Side-chain swaps in a minibinder against a Clupeocephala galectin

The starting design is a helical minibinder of 66 residues, modelled against one face of a galectin from Clupeocephala. The structures and the effects of all swaps are computed predictions, with no laboratory measurement behind them.

Target sequence: MSVANAKHTVLNPVVPYTGPIPGGLHPGEIIIIQGSVPPDADSFTVNLRSSGTENVALHLNPRIKSGMFIRNSYLGGAWGQEERELPFFPFSSGEYFEVLILCQPHQFKLAVNGSHLFEFRHRVQDLSSIDQLEIMGDLELADVKLW

Starting binder sequence: MKKKLSKKEIRILYGLIELFFSPYRDDEELFESLREEVIEAAENGATKSEIIELLKEKEEELEAAQ

A model of the two together, with the target as the first chain:
Amino acid sequence: MSVANAKHTVLNPVVPYTGPIPGGLHPGEIIIIQGSVPPDADSFTVNLRSSGTENVALHLNPRIKSGMFIRNSYLGGAWGQEERELPFFPFSSGEYFEVLILCQPHQFKLAVNGSHLFEFRHRVQDLSSIDQLEIMGDLELADVKLW
Amino acid sequence: MKKKLSKKEIRILYGLIELFFSPYRDDEELFESLREEVIEAAENGATKSEIIELLKEKEEELEAAQ
């Protein structure tokens, strides 16, 4: 595997965004999403999913107006258990943000604007099958990077 | 030859430290040391992959010391 880890960079991507995670996810890989929340935003979604299926291994749904950050999976045609625990809500209407998602052997870790927020234990064990990043809803994207 | 890092780049590097070392979040001396080390490496031209490897190696050292 290459010592240089810049797999994919998309400048000024359009929402809704769909792009590959080349080779799927592996422990140690990081997804970086830079964007902004427009005024009067309701919610947005970031999905890590398996192309060619309806499976979403990690569904991230910040709900700006309610201050909730929902995490879940959609596997085999069904939503799993919602996870909502959050130390603070990191997004604000009209503000820039940076989301970092680290893939570890047993969990995802997520940070926003330099602060760690939560972990999400893997419900899909075949990490390489998670090969598509999907971003939609009330946000503007500046950059999407895969390390 | 040192390169100048943008504010956005610095925030991303700090976020990486937070992600790798969240179990140690109460160790402020560790975090300050990690920030200095990562910033110095980036200023000296370390690639993103090299910075990630540096963080992984440090994490492994701390876990082995547990």

Binder helix 1 lies across the target's strands. Its K8 and R11 meet target Y96, E98 and N113, while its L16, L19 and F20 cover a nonpolar patch around target L100 and L102. Binder S22, in the following loop, reaches target K109 and H116, and helix 3 rests against target I30 and W147. Each round modifies the incumbent, the best design so far, and is compared with it.

Round 1 tests L16M+F20N in helix 1, where L16 packs against target L100 and W147, and F20 against target L102. The variant is predicted to bind more loosely than the incumbent. No reliable pose emerges. A polar asparagine may suit this nonpolar patch poorly, but the two swaps cannot be separated.

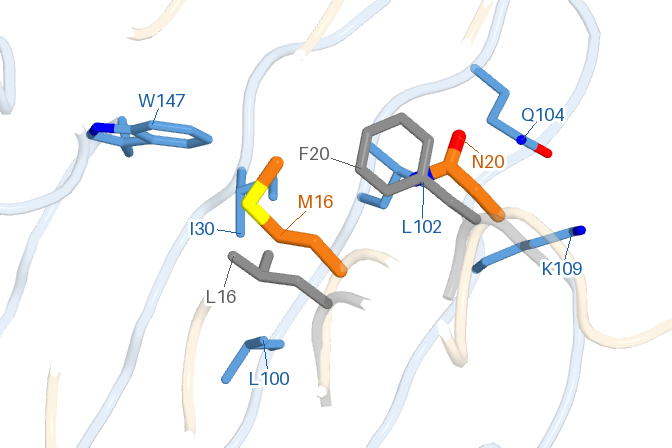
L16M+F20N near target I30, L100, L102 and W147, with old side chains in gray, new ones in orange and target residues in blue. Here and below, any dashes link polar atoms that lie close in one sampled model; the text counts only contacts that most of the models share.

Round 2 combines E18I+K56E. E18 in helix 1 only grazes target G114, S115 and H116, and K56 in helix 3 grazes target G28. The computed verdict is detrimental. The model cannot place this binder with confidence, and such faint original contacts do not explain why.

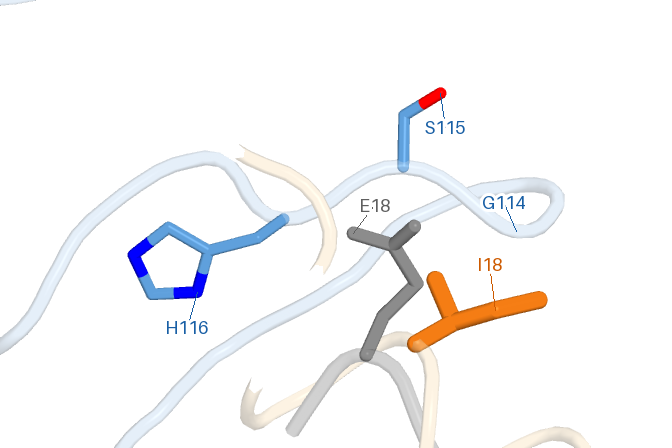
E18I beside target G114, S115 and H116.

Round 3 makes the single swap L16W at the leucine lying on target L100 and W147. With it, the modelled complex is weaker. The pose is again uncertain; the indole ring is probably too bulky for the space that leucine fills.

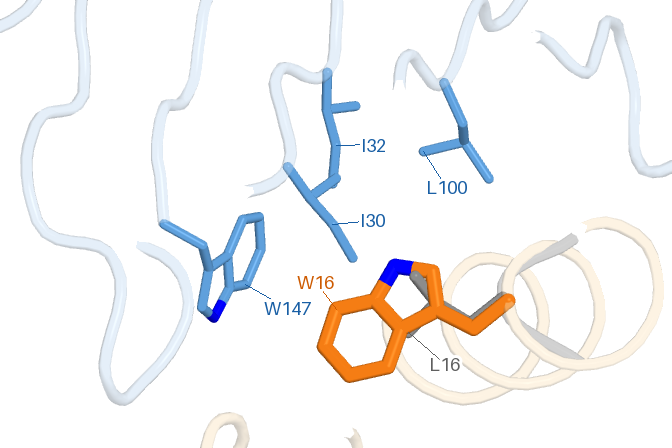
L16W among target I30, I32, L100 and W147.

Round 4 tries F20Y+S22N. F20 rests on target L102, while S22 hydrogen-bonds to target K109 and leans on target H116. The pair is predicted to have essentially no effect on binding and is not kept. Y20 retains the L102 contact, and N22 retains H116 without the hydrogen bond. Added packing of binder R11 on target Y96 and binder I12 on target L100 may offset that loss.

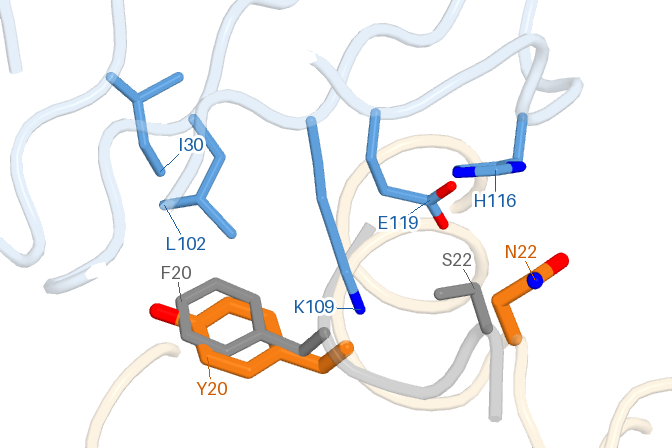
F20Y+S22N near target L102, K109 and H116.

Round 5 introduces R11M in helix 1. The arginine packs against target E98 and N113, with a salt bridge to the first and a hydrogen bond to the second. In the prediction, the variant seems to bind about as strongly as the incumbent, which stays. M11 merely brushes target E98, N113 and G114, so the arginine's polar bonds apparently bring little net benefit.

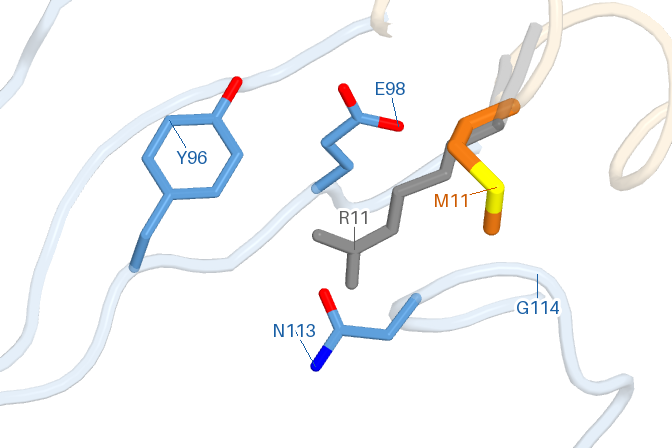
R11M near target Y96, E98, N113 and G114.

Round 6 applies S22V to the loop serine that contacts target K109 and H116. Predicted binding is on par with the incumbent, and the swap is dropped. Valine still packs on H116 but cannot bond to K109, suggesting that this hydrogen bond is dispensable.

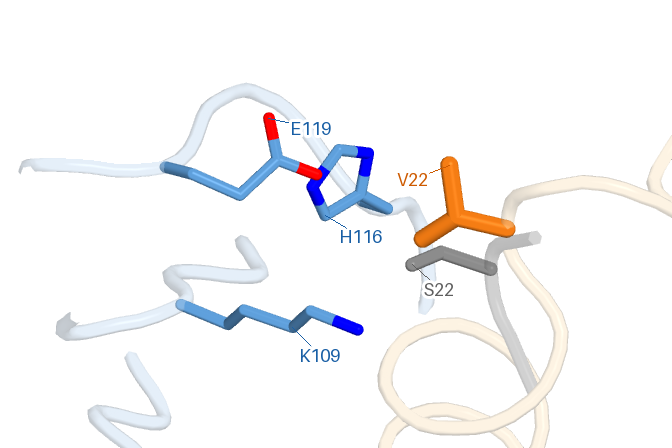
S22V beside target K109, H116 and E119.

Round 7 pairs S22L+S49T, changing the same serine and another in helix 3 that touches target N5. The computed verdict is inconsequential, so the incumbent remains. L22 packs on target H116, as does binder E18, while T49 has no stable partner. Position 22 appears tolerant, with every side chain tried there reaching H116.

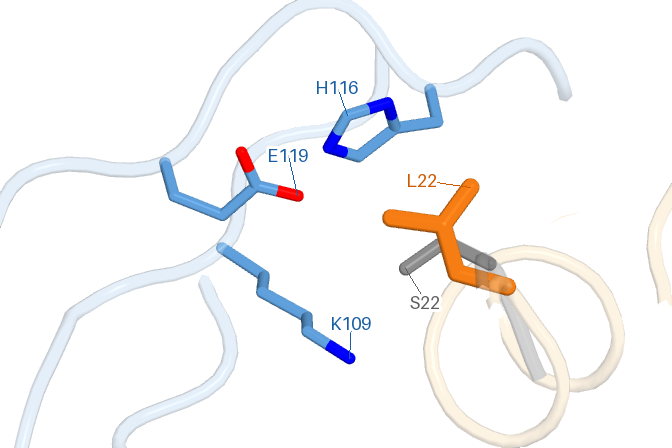
S22L beside target K109, H116 and E119.

Round 8 tests R11M+I12T. R11 is engaged with target E98 and N113, whereas I12 only skims target I32, Q34, E98, L100 and W147. When both swaps are introduced, the modelled complex is far tighter, and this variant becomes the incumbent. T12 packs on target E98 and hydrogen-bonds to it, and M11 settles on target Y96 and N113. Binder E18 gains a hydrogen bond to the target H116 backbone, and binder F20 reaches target I30. Since R11M alone is neutral, I12T seems decisive, at least alongside M11, probably by giving E98 a compact polar partner.

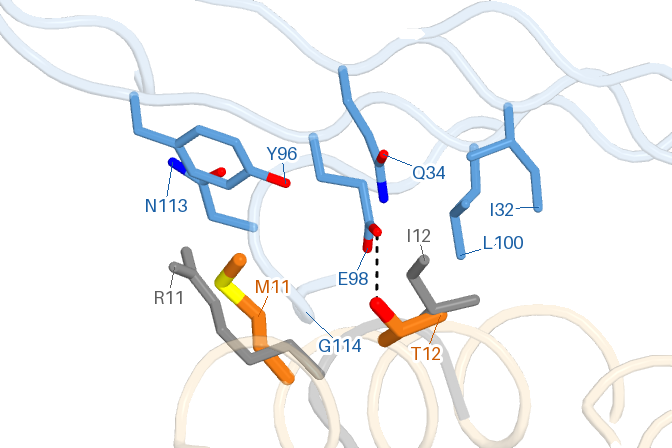
R11M+I12T near target Y96, E98, L100 and N113.

Round 9 makes T12L, replacing the threonine bonded to target E98. The swap is predicted to weaken binding greatly and is rejected. L12 packs on target E98 and L100 and has a backbone-mediated hydrogen bond with E98, while binder I52 loses target I30. Leucine, like the original isoleucine, lacks a hydroxyl, and extra nonpolar contact apparently cannot replace it.

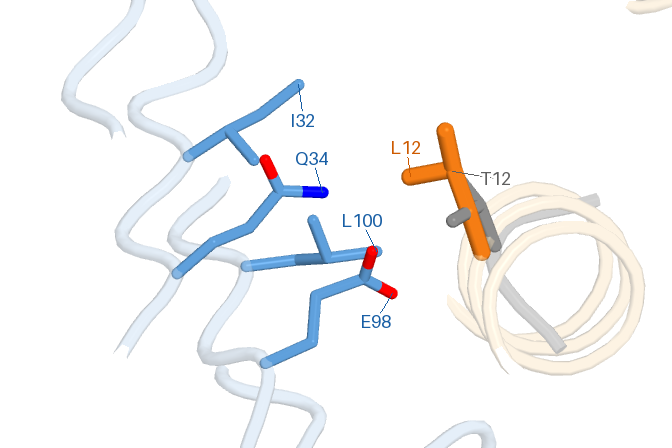
T12L among target I32, Q34, E98 and L100.

Round 10 tries G15R+I52L. G15 in helix 1 barely meets target L100, A111 and G114, and I52 in helix 3 packs on target I30 and W147. The variant appears in the model to bind far less strongly than the incumbent. R15 forms a salt bridge with target E98 and packs on L100, but the pose shifts: L52 moves to target G28 and L102, and binder K8 and M11 lose target Y96. Despite new contacts elsewhere, arginine may pry the helix from a seat that glycine permits, although I52L could also contribute.

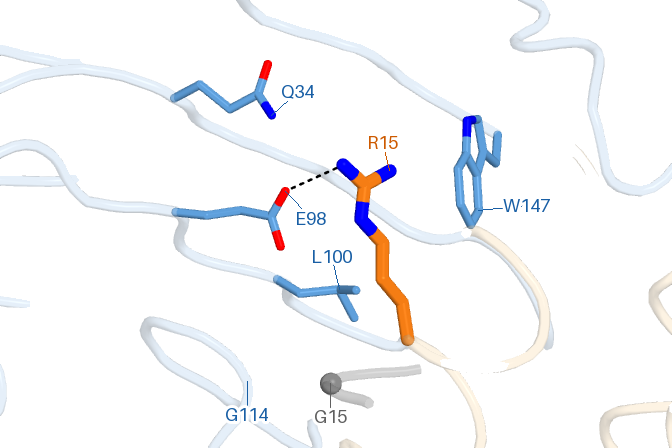
G15R near target E98, L100 and G114.

Round 11 combines M11A+Y14H in helix 1. M11 lies on target Y96 and N113, and Y14 just brushes target G114. The binder is predicted to be much looser than the incumbent. A11 and H14 only graze G114, and binder E18 loses its bond to the target H116 backbone. Alanine is plausibly too short to reach Y96 and N113, but its effect is not isolated.

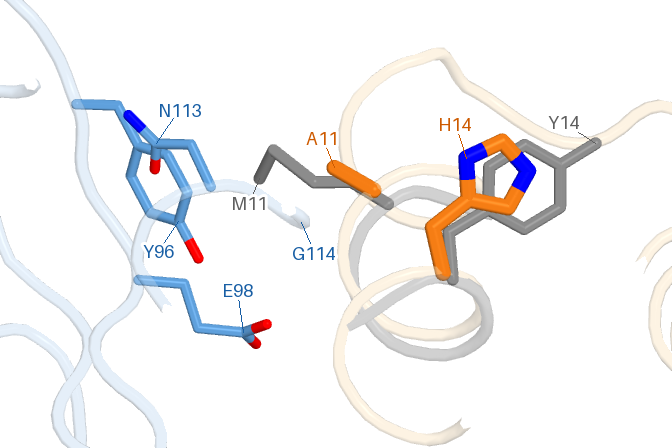
M11A+Y14H near target Y96, N113 and G114.

Round 12 tests T12Y+S49Q. T12 is bonded to target E98, while S49 now makes only glancing contact with target N5, A6 and W147. The computed verdict is strongly detrimental. No dependable pose results. Tyrosine may hold its hydroxyl too far out to substitute for threonine, though S49Q may share responsibility.

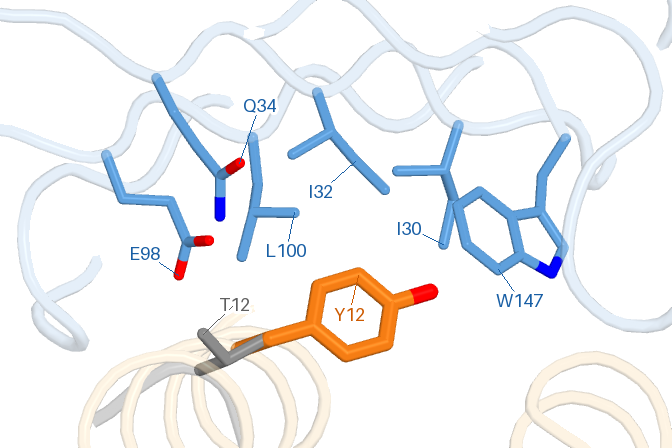
T12Y among target I32, Q34, E98 and L100.

Round 13 introduces M11Y at the methionine spanning target Y96 and N113. The modelled complex is then far weaker. Y11 keeps N113 but loses Y96, and binder K8 picks up target Q34. A rigid ring probably fits here less readily than the flexible chains of methionine or arginine.

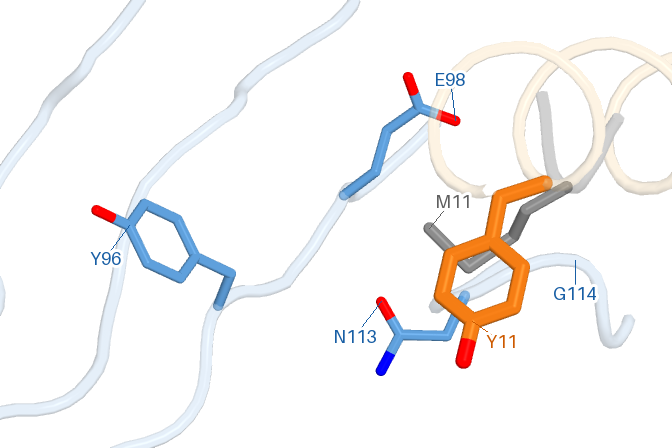
M11Y near target Y96, E98 and N113.

Round 14 applies L16K to the leucine resting on target L100. This is predicted to weaken binding severely. The model finds no trustworthy pose, consistent with the cost of burying a charge against a nonpolar surface.

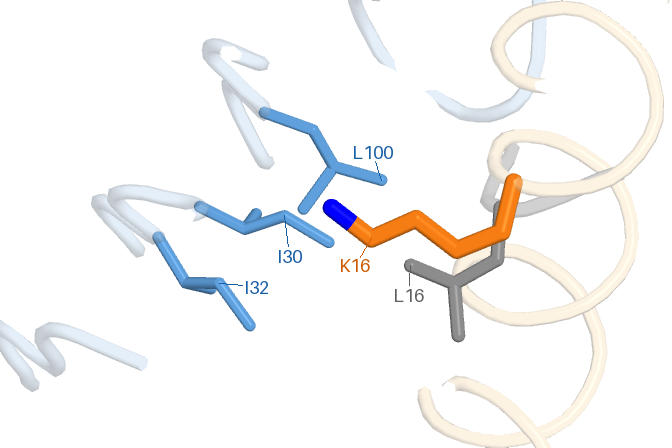
L16K laid onto the earlier design's pose, near target I30, I32 and L100.

Round 15 tests E18I alone. In the incumbent, E18 packs on target H116 and hydrogen-bonds to its backbone. The variant seems, by prediction, to bind far less strongly. I18 keeps the packing but cannot accept a hydrogen bond, which likely explains the loss.

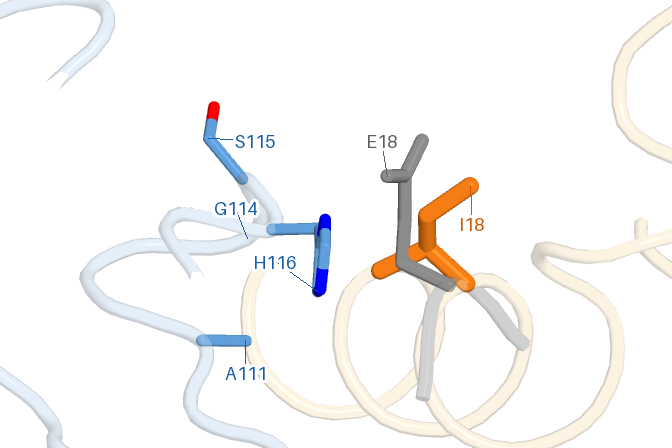
E18I beside target G114, S115 and H116.

Round 16 makes L19M in helix 1. L19 packs on target L100, L102, K109, L110 and A111, with a backbone hydrogen bond involving K109. Expected binding is level with the incumbent, which is retained. M19 preserves all these contacts and adds target H116, while binder F20 loses target I30. The site seems to accommodate either aliphatic chain.

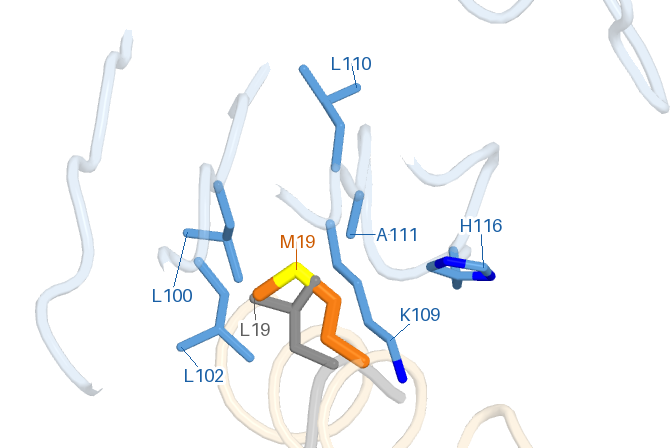
L19M among target L100, L102, K109, A111 and H116.

Round 17 tries K48I in helix 3, where the lysine lies against target W147. The computed verdict is beneficial, and the swap is carried forward. I48 keeps that contact, and binder S49 now packs on W147 too. Isoleucine probably suits the indole better, and it removes a positive charge that lay near target K145 in the starting design.

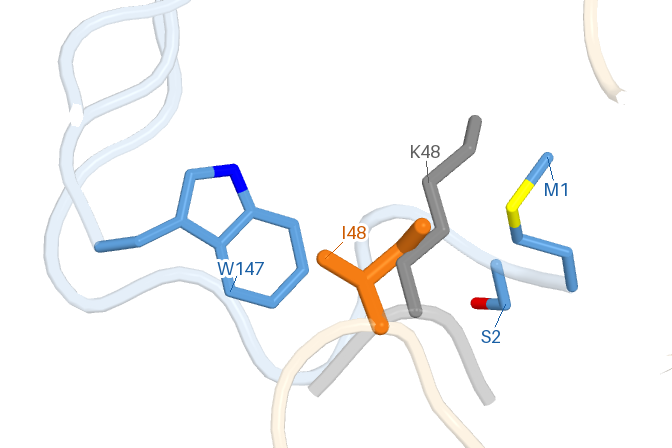
K48I near target M1, S2 and W147.

Round 18 pairs P23D+S49G. The loop residue P23 scarcely touches target K109, while S49 packs on target W147 and hydrogen-bonds to the target N5 backbone. With both swaps, the modelled complex is tighter, and the variant becomes the incumbent. D23 forms a salt bridge with K109, despite the like charge of target E119 nearby, and G49 only brushes W147. The salt bridge is a plausible cause, but neither swap is tested alone.

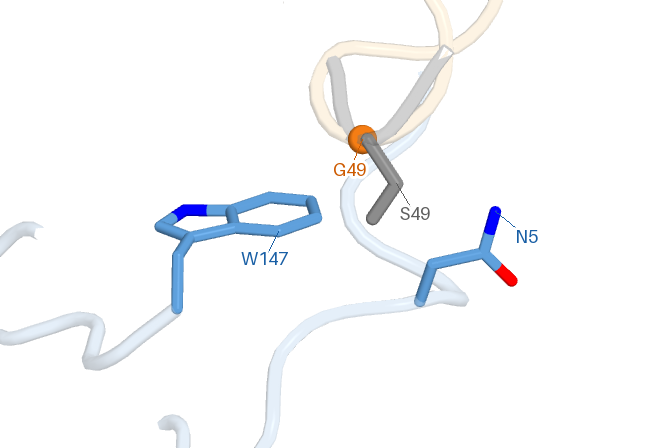
S49G near target N5 and W147.

Round 19 tests K3I+L19I. K3, in a loop, has no lasting target contact, whereas L19 lies on target L100, L102 and K109 to A111. The pair is predicted to leave binding about unchanged and is not adopted. I3 also lacks a partner, and I19 keeps L100, L102 and A111 but loses K109 and L110. The remaining nonpolar contacts appear sufficient.

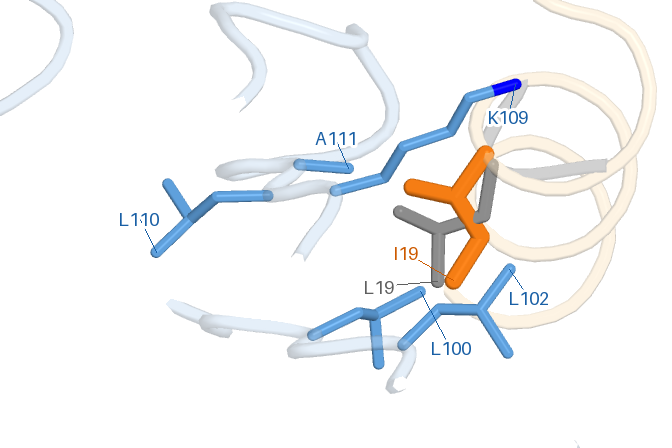
L19I among target L100, L102, K109, L110 and A111.

The best design overall comes from round 18 and carries R11M+I12T+P23D+K48I+S49G. It has a confidently modelled interface and is predicted to bind far more strongly than the start.

Final binder sequence: MKKKLSKKEIMTLYGLIELFFSDYRDDEELFESLREEVIEAAENGATIGEIIELLKEKEEELEAAQ

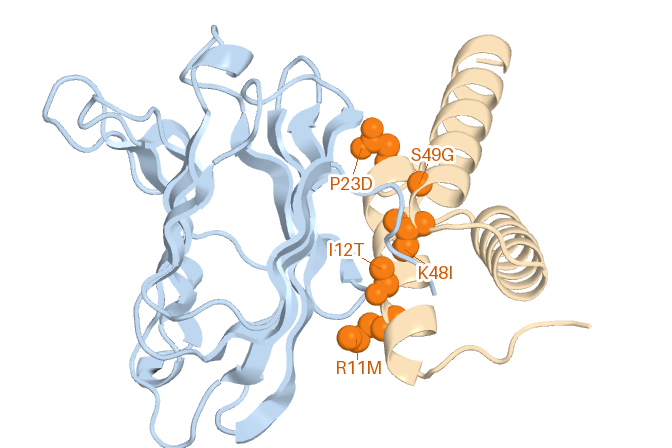
The whole final complex, with the target in pale blue, the binder in pale orange and side chains that differ from the start as orange spheres.

Against this galectin, the predictions favor a nonpolar core flanked by a few well-placed polar groups. Binder positions 16, 19 and 20 cover target I30, L100, L102 and A111. Leucine is preferred at 16, while 19 accepts leucine, methionine or isoleucine, and 20 phenylalanine or tyrosine. Around this core, the models favor threonine at 12 for target E98, flexible methionine at 11 for target Y96 and N113, and glutamate at 18 for the target H116 backbone. Isoleucines at binder 48 and 52 cover target W147. Aspartate at 23, facing target K109, is favored together with glycine at 49, whereas position 22 is permissive.

The predictions disfavor bulk or positive charge at binder position 16, a large or purely nonpolar residue at 12, tyrosine at 11 and loss of the hydrogen-bond acceptor at 18. On the less certain evidence of paired swaps, they also favor keeping glycine at 15 and avoiding alanine at 11 or asparagine at 20.